Changes to an antibody Fv against S-adenosylmethionine decarboxylase proenzyme

Target, S-adenosylmethionine decarboxylase proenzyme from Pseudomonadota: MDDAKRDPGPTTPTVAVPAFAPGLHLLADFWDCRGLRDAEGIERALRKAADACGATVLAVTLHGFGDTGGITGVALLAESHISIHTWPETGYAALDIFMCGRCDPRRAVPVLETHFAPGRVTVSEHRRG

Starting antibody, numbered sequentially along each chain: VH: EVQLQQSGAELVKPGASVKLSCTASGFTLTDSFIHWVKQRPEQGLEWIGRIAPEFGRTKYDPKFQGKATITADTSSNSAYLQLSSLTSEDTAVYYCSRDVDIGGMEYWGQGTLVTVSA VL: DIQMTQSPSSLSASLGGKVTITCKASQDVFYVLAWYQHKPGKGPRLLIHYADDLEPGIPSRFSGSGSGRDYSFSISNLEPEDIATYYCLQALTPSTFGGGTKLEIK

A model of the two together, with the target as the first chain:
Amino acid sequence: MDDAKRDPGPTTPTVAVPAFAPGLHLLADFWDCRGLRDAEGIERALRKAADACGATVLAVTLHGFGDTGGITGVALLAESHISIHTWPETGYAALDIFMCGRCDPRRAVPVLETHFAPGRVTVSEHRRG
Amino acid sequence: EVQLQQSGAELVKPGASVKLSCTASGFTLTDSFIHWVKQRPEQGLEWIGRIAPEFGRTKYDPKFQGKATITADTSSNSAYLQLSSLTSEDTAVYYCSRDVDIGGMEYWGQGTLVTVSA
Amino acid sequence: DIQMTQSPSSLSASLGGKVTITCKASQDVFYVLAWYQHKPGKGPRLLIHYADDLEPGIPSRFSGSGSGRDYSFSISNLEPEDIATYYCLQALTPSTFGGGTKLEIK
Repeated sequence: MDDAKRDPGPTTPTVAVPAFAPGLHLLADFWDCRGLRDAEGIERALRKAADACGATVLAVTLHGFGDTGGITGVALLAESHISIHTWPETGYAALDIFMCGRCDPRRAVPVLETHFAPGRVTVSEHRRG
Repeated sequence: EVQLQQSGAELVKPGASVKLSCTASGFTLTDSFIHWVKQRPEQGLEWIGRIAPEFGRTKYDPKFQGKATITADTSSNSAYLQLSSLTSEDTAVYYCSRDVDIGGMEYWGQGTLVTVSA
Repeated sequence: DIQMTQSPSSLSASLGGKVTITCKASQDVFYVLAWYQHKPGKGPRLLIHYADDLEPGIPSRFSGSGSGRDYSFSISNLEPEDIATYYCLQALTPSTFGGGTKLEIK
């Protein structure tokens, strides 16, 4: 989709967000992390990240991979989800944080950064709806 | 049993350097952060910095940039704090600790007293 | 830098009583705040992490609460073993301890 309307790039929003907007979706890339093999710690981090956003955790499902120790999984929320996939062999974690408009997914990032202590972080934000 | 055993007390002269050690048992250093914390006599706790031993990556409180150097040796399961250009302000007990999940250092060493005296 | 203002700096209370200590951060710390007990001659002891999560083995008479910039720590049913200095820590990076609260029991 061409970005003709998401332009303006300036710091001031030009129009109020509609009352019904499904939410905000963050894609976060964490590099040089710790704790990428620790399923129990990852579950706690996901639960606390959701809590910091004001979200309600319904379930957390994680799956560990073979001898690499990588973890993939999701925290299911009443307000949507947080997902993670880790690559311990390179120190990389890919996260996505999607929450409906009553929660602020940006608040999850400092909590997850505290747990994983990445050396480098990139985050992109995507409005849905 | 998780333990952090710190090196013994140091009596050092101003201008010198000292290197303190913190050896882990009951866990592998690569699975944690190791933090260093300073307490001067009759004063509160100050966070110095931490290391992520798997990648050797450190972060410091700006006050300790240039004063403190934190390193780790995963083969000996040990972390180190080097303090340079010592002054009387560096006389303190220094603690190492292992963090837990978000917001907590669960395990602490016994502390190492460094005394800087002419 | 995030500054932590811990109040009060000292407290005196009776056995069986309740005390509350507060920490105010200079900016939002997103619940990434811990409470420590420190006794002379020992390393600090983690009591509470992530604002209100009680560590295993810590009695339920210890509690934490708060959000944003404002956090509180309470001890109910005070016992003699609670004589110590208590610290908050905002554990974002770089981390910052509060100034401490010395608790005495009469």

All structures and changes in binding described here were predicted by computation, and none was measured at the bench.

Round 1. Heavy-chain Arg50 to Leu and Arg57 to Ala. Predicted outcome: a large loss of affinity. Arg50 had only grazed target Ala117, but Arg57 had hydrogen-bonded to the backbone of target Asp32 and Ala117 and rested against Asp32, Pro118 and Gly119. No reliable binding pose emerged for the variant. Alanine cannot make those side-chain hydrogen bonds, a plausible cause, although the two changes were not separated. Both were dropped.

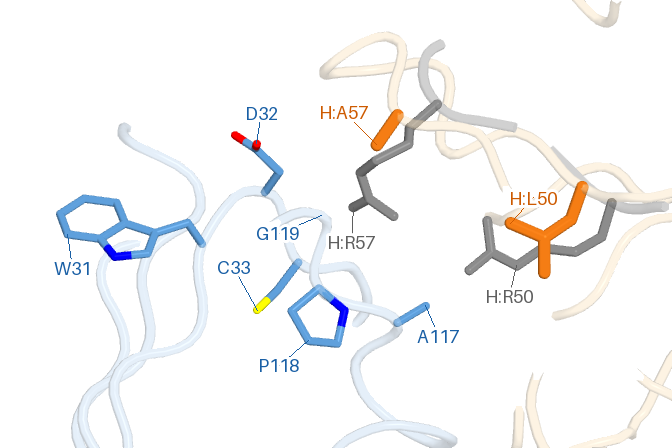
Heavy-chain Arg50 to Leu and Arg57 to Ala near target Asp32, Ala117, Pro118 and Gly119, with old side chains gray, new ones orange and target residues blue. Dashes in these pictures mark polar contacts in a single prediction; some don't hold up in repeat predictions, and the text doesn't count them.

Round 2. Heavy-chain Val100 to Lys and Ile102 to Ser. Computationally, this binder compared favorably with the starting design. Val100 had hardly reached target Arg34, whereas Lys100 made a backbone hydrogen bond with it, despite bringing positive charge near target Arg44. Ser102 gave up the isoleucine's packing against target Lys48, Thr114 and His115. The pose shifted: heavy-chain Asp101 met target His115, light-chain Tyr31 met target Asp51, and light-chain Asp52 formed a salt bridge with target Lys48, while heavy-chain Arg57 and light-chain Leu92 lost some packing. The new seating may have outweighed the losses, but neither change could be credited alone. Both were kept.

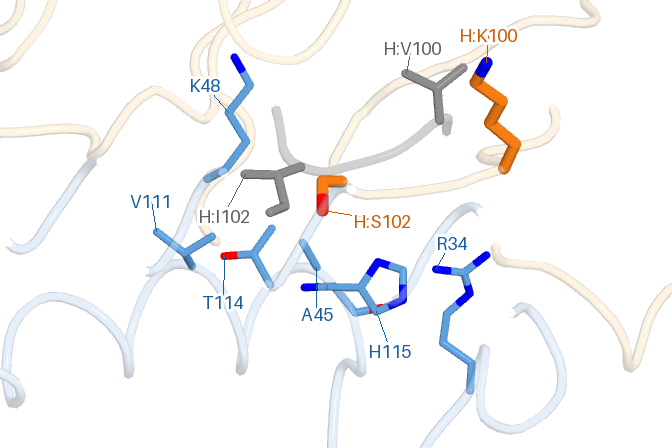
Heavy-chain Val100 to Lys and Ile102 to Ser, with target Arg34, Lys48, Thr114 and His115.

Round 3. Light-chain Asp28 to Gly and Phe30 to His. With these changes, the complex was expected to be much less stable than that of the best design so far. Asp28 had formed a salt bridge with target Arg107, and Phe30 had lain against Arg107 and Pro110. The variant could not be placed with confidence. Removing the acid and making the ring more polar may together have loosened the hold on this helix. Neither change was retained.

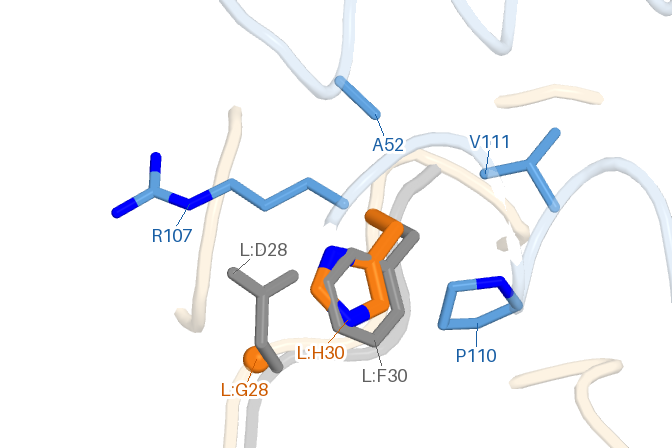
Light-chain Asp28 to Gly and Phe30 to His, with target Arg107 and Pro110.

Round 4. Light-chain Leu92 to Trp was predicted to be a major setback. The leucine, in the third light-chain binding loop, had only brushed target Pro110 and Thr114, yet tryptophan left no dependable pose. Such faint contacts did not explain the result, and leucine stayed.

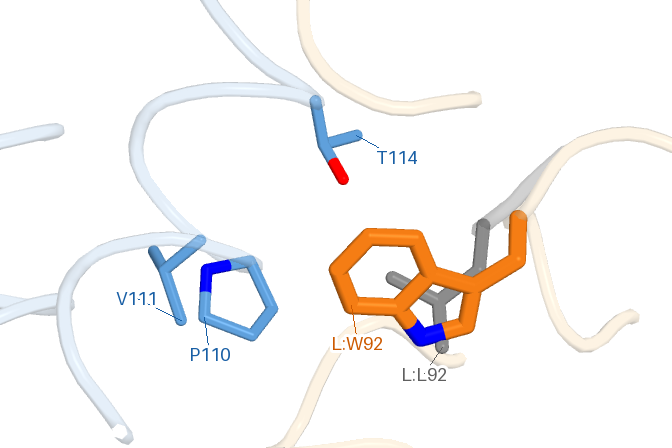
Light-chain Leu92 to Trp beside target Pro110 and Thr114.

Round 5. With heavy-chain Phe33 to Trp and Phe55 to Thr, the modelled binder held the target far less firmly. Trp33 kept the contacts with target Arg34 and Ala117 and added His115, while Thr55 nearly lost the phenylalanine's contact with target Asp32. Heavy-chain Asp31 gained a backbone hydrogen bond with target Arg34, and heavy-chain Arg57 regained packing against target Asp32. Either excess bulk at 33 or the missing ring at 55 could have outweighed these gains. The pair was discarded.

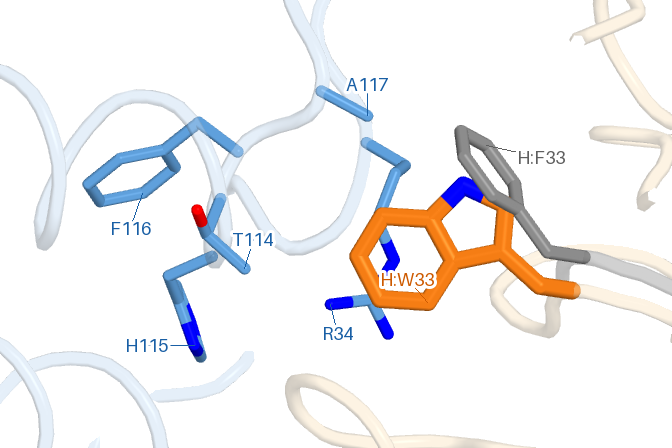
Heavy-chain Phe33 to Trp, with target Arg34, His115 and Ala117.

Round 6. With heavy-chain Arg57 to Tyr in place, predicted binding was much weaker than for the best design so far. Tyrosine still lay against target Gly119 and hydrogen-bonded to its backbone, but the arginine's bonds to the backbone of target Asp32 and Ala117 were gone. This suggested that linking those two stretches of the target mattered, and that a lone hydroxyl could not do it. Arginine remained.

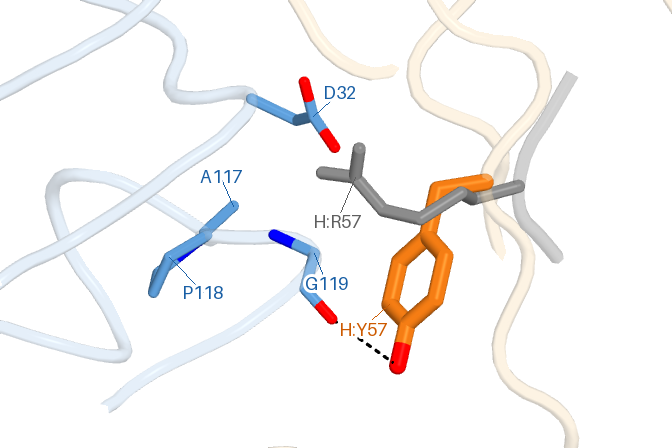
Heavy-chain Arg57 to Tyr, with target Asp32, Ala117, Pro118 and Gly119.

Round 7. Light-chain Tyr31 to Trp. Predicted outcome: a steep loss of affinity. Tyrosine had rested on Asp51 and Ala52 in a target helix, and the tryptophan variant found no credible pose. The larger ring may not have fitted against the helix, though there was no trustworthy structure to confirm this. The change was set aside.

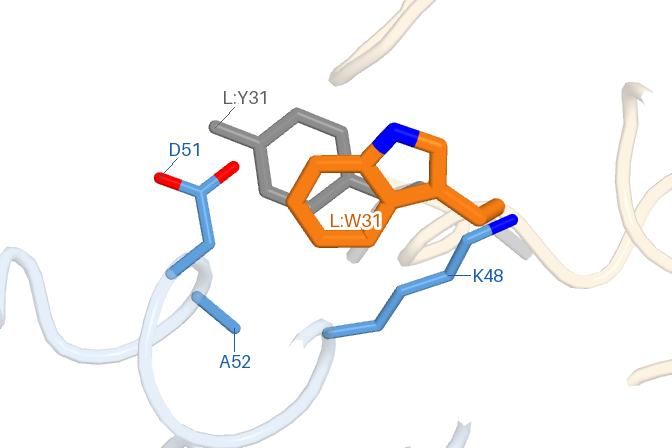
Light-chain Tyr31 to Trp beside target Lys48, Asp51 and Ala52.

Round 8. Light-chain Leu92 to Asn. In the calculations, this binder compared very unfavorably with the best design so far. The leucine's marginal contact with target Pro110 and Thr114 again gave way to an uncertain pose. Since a small polar residue fared as poorly as a large aromatic one, bulk alone was not the explanation. Leucine may have supported the loop's shape, and it was left in place.

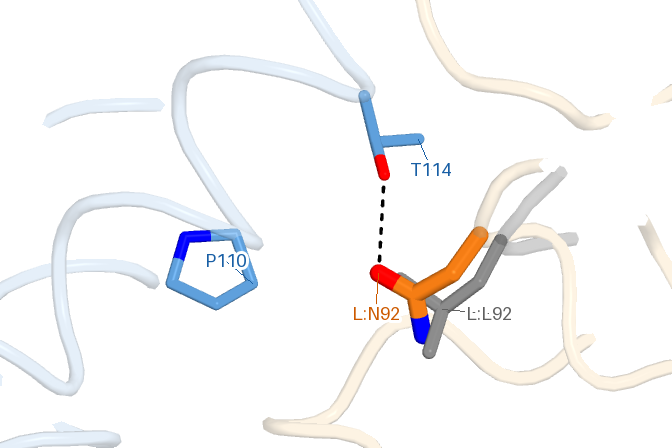
Light-chain Leu92 to Asn beside target Pro110 and Thr114.

Round 9. Given light-chain Tyr50 to Arg and Asp52 to Glu, the complex was predicted to be far less stable. Arg50 still lay against target Lys48 and formed a salt bridge with target Asp51, but lacked the tyrosine's backbone hydrogen bond with Lys48. Glu52 made no lasting contact, and light-chain Asp53 also let go of target Lys48, so both salt bridges to that lysine vanished. Light-chain Tyr31 and Val32 lost some packing too. New heavy-chain contacts with target Lys48, Thr114 and Pro118 apparently did not compensate. Both changes were dropped.

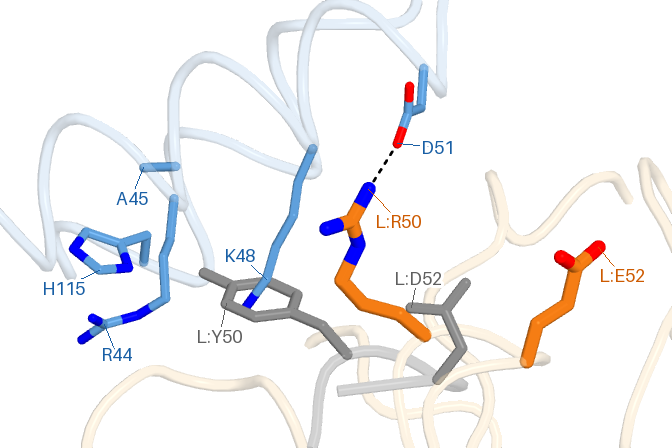
Light-chain Tyr50 to Arg and Asp52 to Glu, with target Arg44, Lys48 and Asp51.

Round 10. Heavy-chain Asp101 to Thr was likely a setback, according to the prediction. The aspartate had formed salt bridges with target Arg34 and Arg44 and had both hydrogen-bonded to and leaned on His115. The neutral threonine only skimmed target Arg34, Asp38 and His115. Heavy-chain Ser102 picked up target Thr114, but this basic patch seemed to need a negative charge. Threonine was not carried forward.

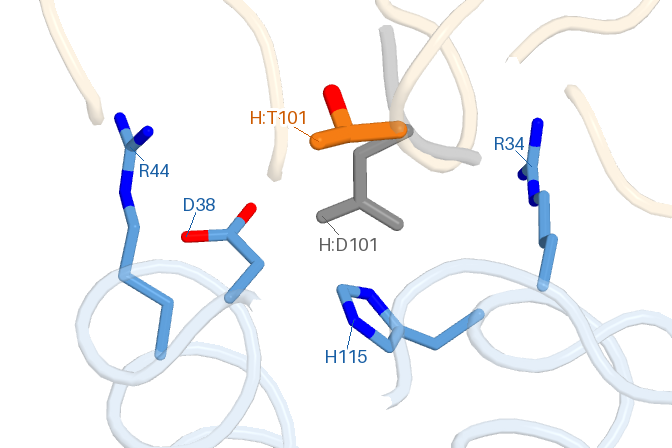
Heavy-chain Asp101 to Thr among target Arg34, Asp38, Arg44 and His115.

Round 11. With heavy-chain Phe33 to Leu, the binder was computed to hold the target more firmly. Leucine sat against target Arg34 and Ala117 just as phenylalanine had, so the contacts did not account for the gain. A smaller hydrophobic side chain may simply have fitted more easily. Leu33 joined the best design so far.

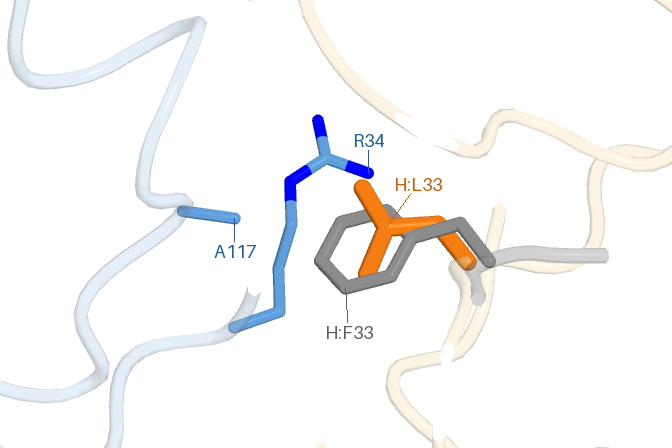
Heavy-chain Phe33 to Leu, with target Arg34 and Ala117.

Round 12. With heavy-chain Leu33 to Glu and Arg57 to His in place, predicted binding was about the same as for the best design so far. Glu33 touched target Arg34 without forming a salt bridge and lost Ala117. His57 preserved the hydrogen bonds to the backbone of target Asp32 and Ala117, added one to Gly119, and lay along Ala117 to Gly119. Heavy-chain Asp99 lost its salt bridge and hydrogen bond with target Arg34, while heavy-chain Phe55 reached target Gly91 and heavy-chain Asp101 bonded to target His115. Gains and losses may have cancelled, and the pair was not adopted.

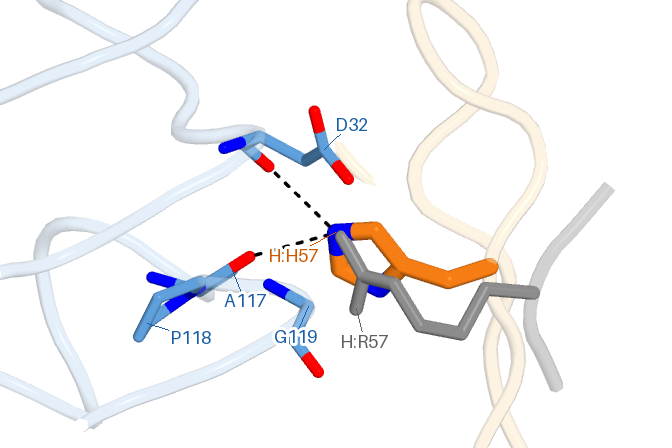
Heavy-chain Arg57 to His, with target Asp32, Ala117, Pro118 and Gly119.

Round 13. Heavy-chain Asp101 to Glu. Predicted outcome: a gain of affinity. Like the aspartate just before it, glutamate formed a salt bridge with target Arg44, rested on His115 and sat near the like-charged Asp38. The differences lay elsewhere: heavy-chain Asp31 and Ser102 gained hydrogen bonds to the backbone of target Gly35 and His115, respectively. The longer side chain may have let the loops settle while keeping the charge pair. Glu101 was carried forward.

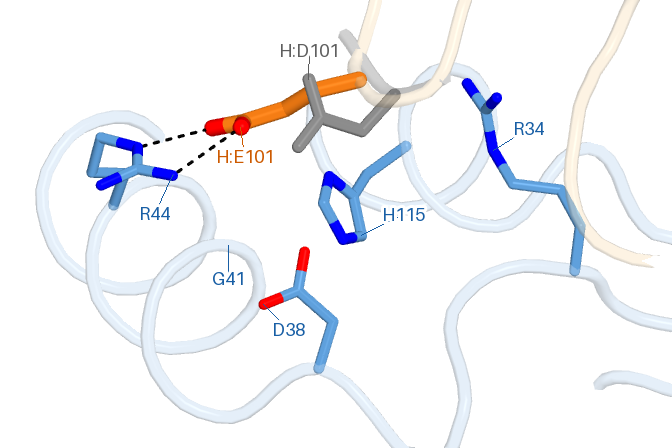
Heavy-chain Asp101 to Glu among target Arg34, Asp38, Arg44 and His115.

Round 14. Light-chain Phe30 to Ile. Computationally, this binder fell far short of the best design so far. The ring had spanned target Ala52, Arg107 and Pro110, whereas isoleucine reached only Pro110 and Val111. Both hydrogen bonds gained in round 13 disappeared, as did the contact of light-chain Tyr50 with target Arg44. A broad, flat side chain seemed necessary to bridge the two helices, and phenylalanine stayed.

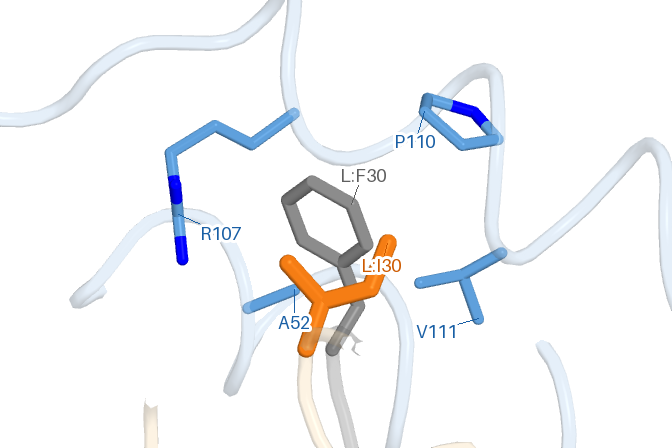
Light-chain Phe30 to Ile, with target Ala52, Arg107, Pro110 and Val111.

Round 15. Once light-chain Val32 was changed to Tyr, the modelled complex was less stable. Tyrosine contacted target Val111 and Thr114 as valine had, but the pose moved, probably to accommodate the ring. Heavy-chain Arg57 traded its hydrogen bonds to the backbone of target Asp32 and Ala117 for packing and a salt bridge with Asp32. Heavy-chain Asp31 lost its bond to target Gly35, though heavy-chain Glu101 gained packing against target Arg44. Valine was retained.

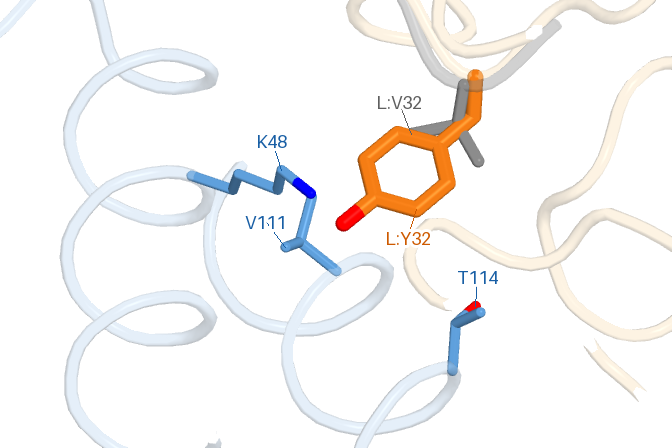
Light-chain Val32 to Tyr near target Lys48, Val111 and Thr114, with the old binder laid onto the new pose.

Round 16. Light-chain Tyr50 to Asp was, by prediction, a severe setback. Aspartate formed a salt bridge with target Lys48 but gave up the tyrosine's packing against Arg44 and its backbone hydrogen bond with Lys48. Light-chain Tyr31 left target Asp51, and the hydrogen bonds from round 13 were lost, although heavy-chain Arg57 gained a salt bridge with target Asp32. Together with round 9, this suggested that neither charge could replace the ring. The change was discarded.

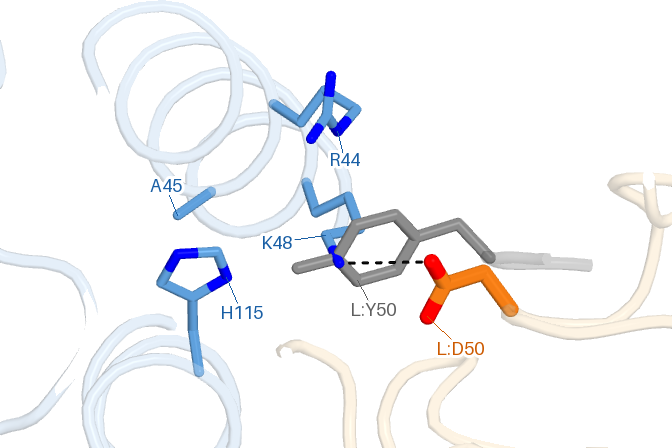
Light-chain Tyr50 to Asp, with target Arg44, Ala45, Lys48 and His115.

The best design overall came from round 13 and carried heavy-chain Phe33 to Leu, Val100 to Lys, Ile102 to Ser and Asp101 to Glu, with the light chain unaltered. It was predicted to bind far better than the starting antibody, through a confidently modelled interface.

Final sequence: VH: EVQLQQSGAELVKPGASVKLSCTASGFTLTDSLIHWVKQRPEQGLEWIGRIAPEFGRTKYDPKFQGKATITADTSSNSAYLQLSSLTSEDTAVYYCSRDKESGGMEYWGQGTLVTVSA VL: DIQMTQSPSSLSASLGGKVTITCKASQDVFYVLAWYQHKPGKGPRLLIHYADDLEPGIPSRFSGSGSGRDYSFSISNLEPEDIATYYCLQALTPSTFGGGTKLEIK

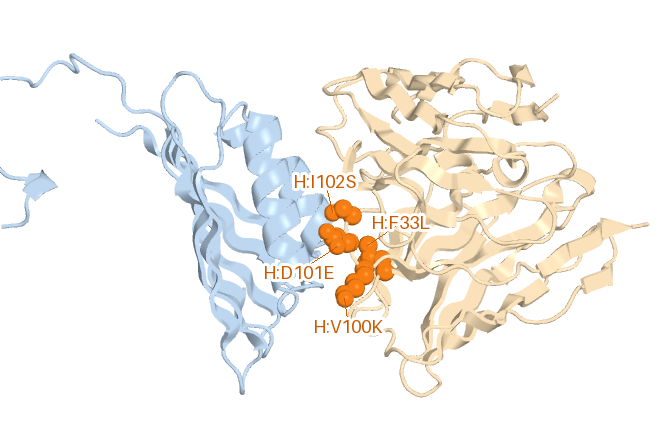
The whole final complex, with the target pale blue, the binder pale orange and side chains that differ from the start as orange spheres.

The predictions favored acids facing the target's basic residues: heavy-chain Asp99 at Arg34, heavy-chain Glu101 at Arg44, light-chain Asp52 and Asp53 at Lys48, and light-chain Asp28 at Arg107. They favored a side chain at heavy-chain 57 that could hydrogen-bond to the backbone of both target Asp32 and Ala117, as arginine and histidine did. The preferred heavy chain also had a modest hydrophobic residue at 33, Phe55 against target Asp32, and the Lys100 and Ser102 pair. Against the target's helices, the models preferred light-chain Phe30, Tyr31 and Tyr50, with a compact Val32 and with Leu92 preserved despite its slight contact. They argued against enlarging light-chain 31, 32 or 92, neutralizing heavy-chain 101, or trading ring packing and backbone hydrogen bonds for a new salt bridge.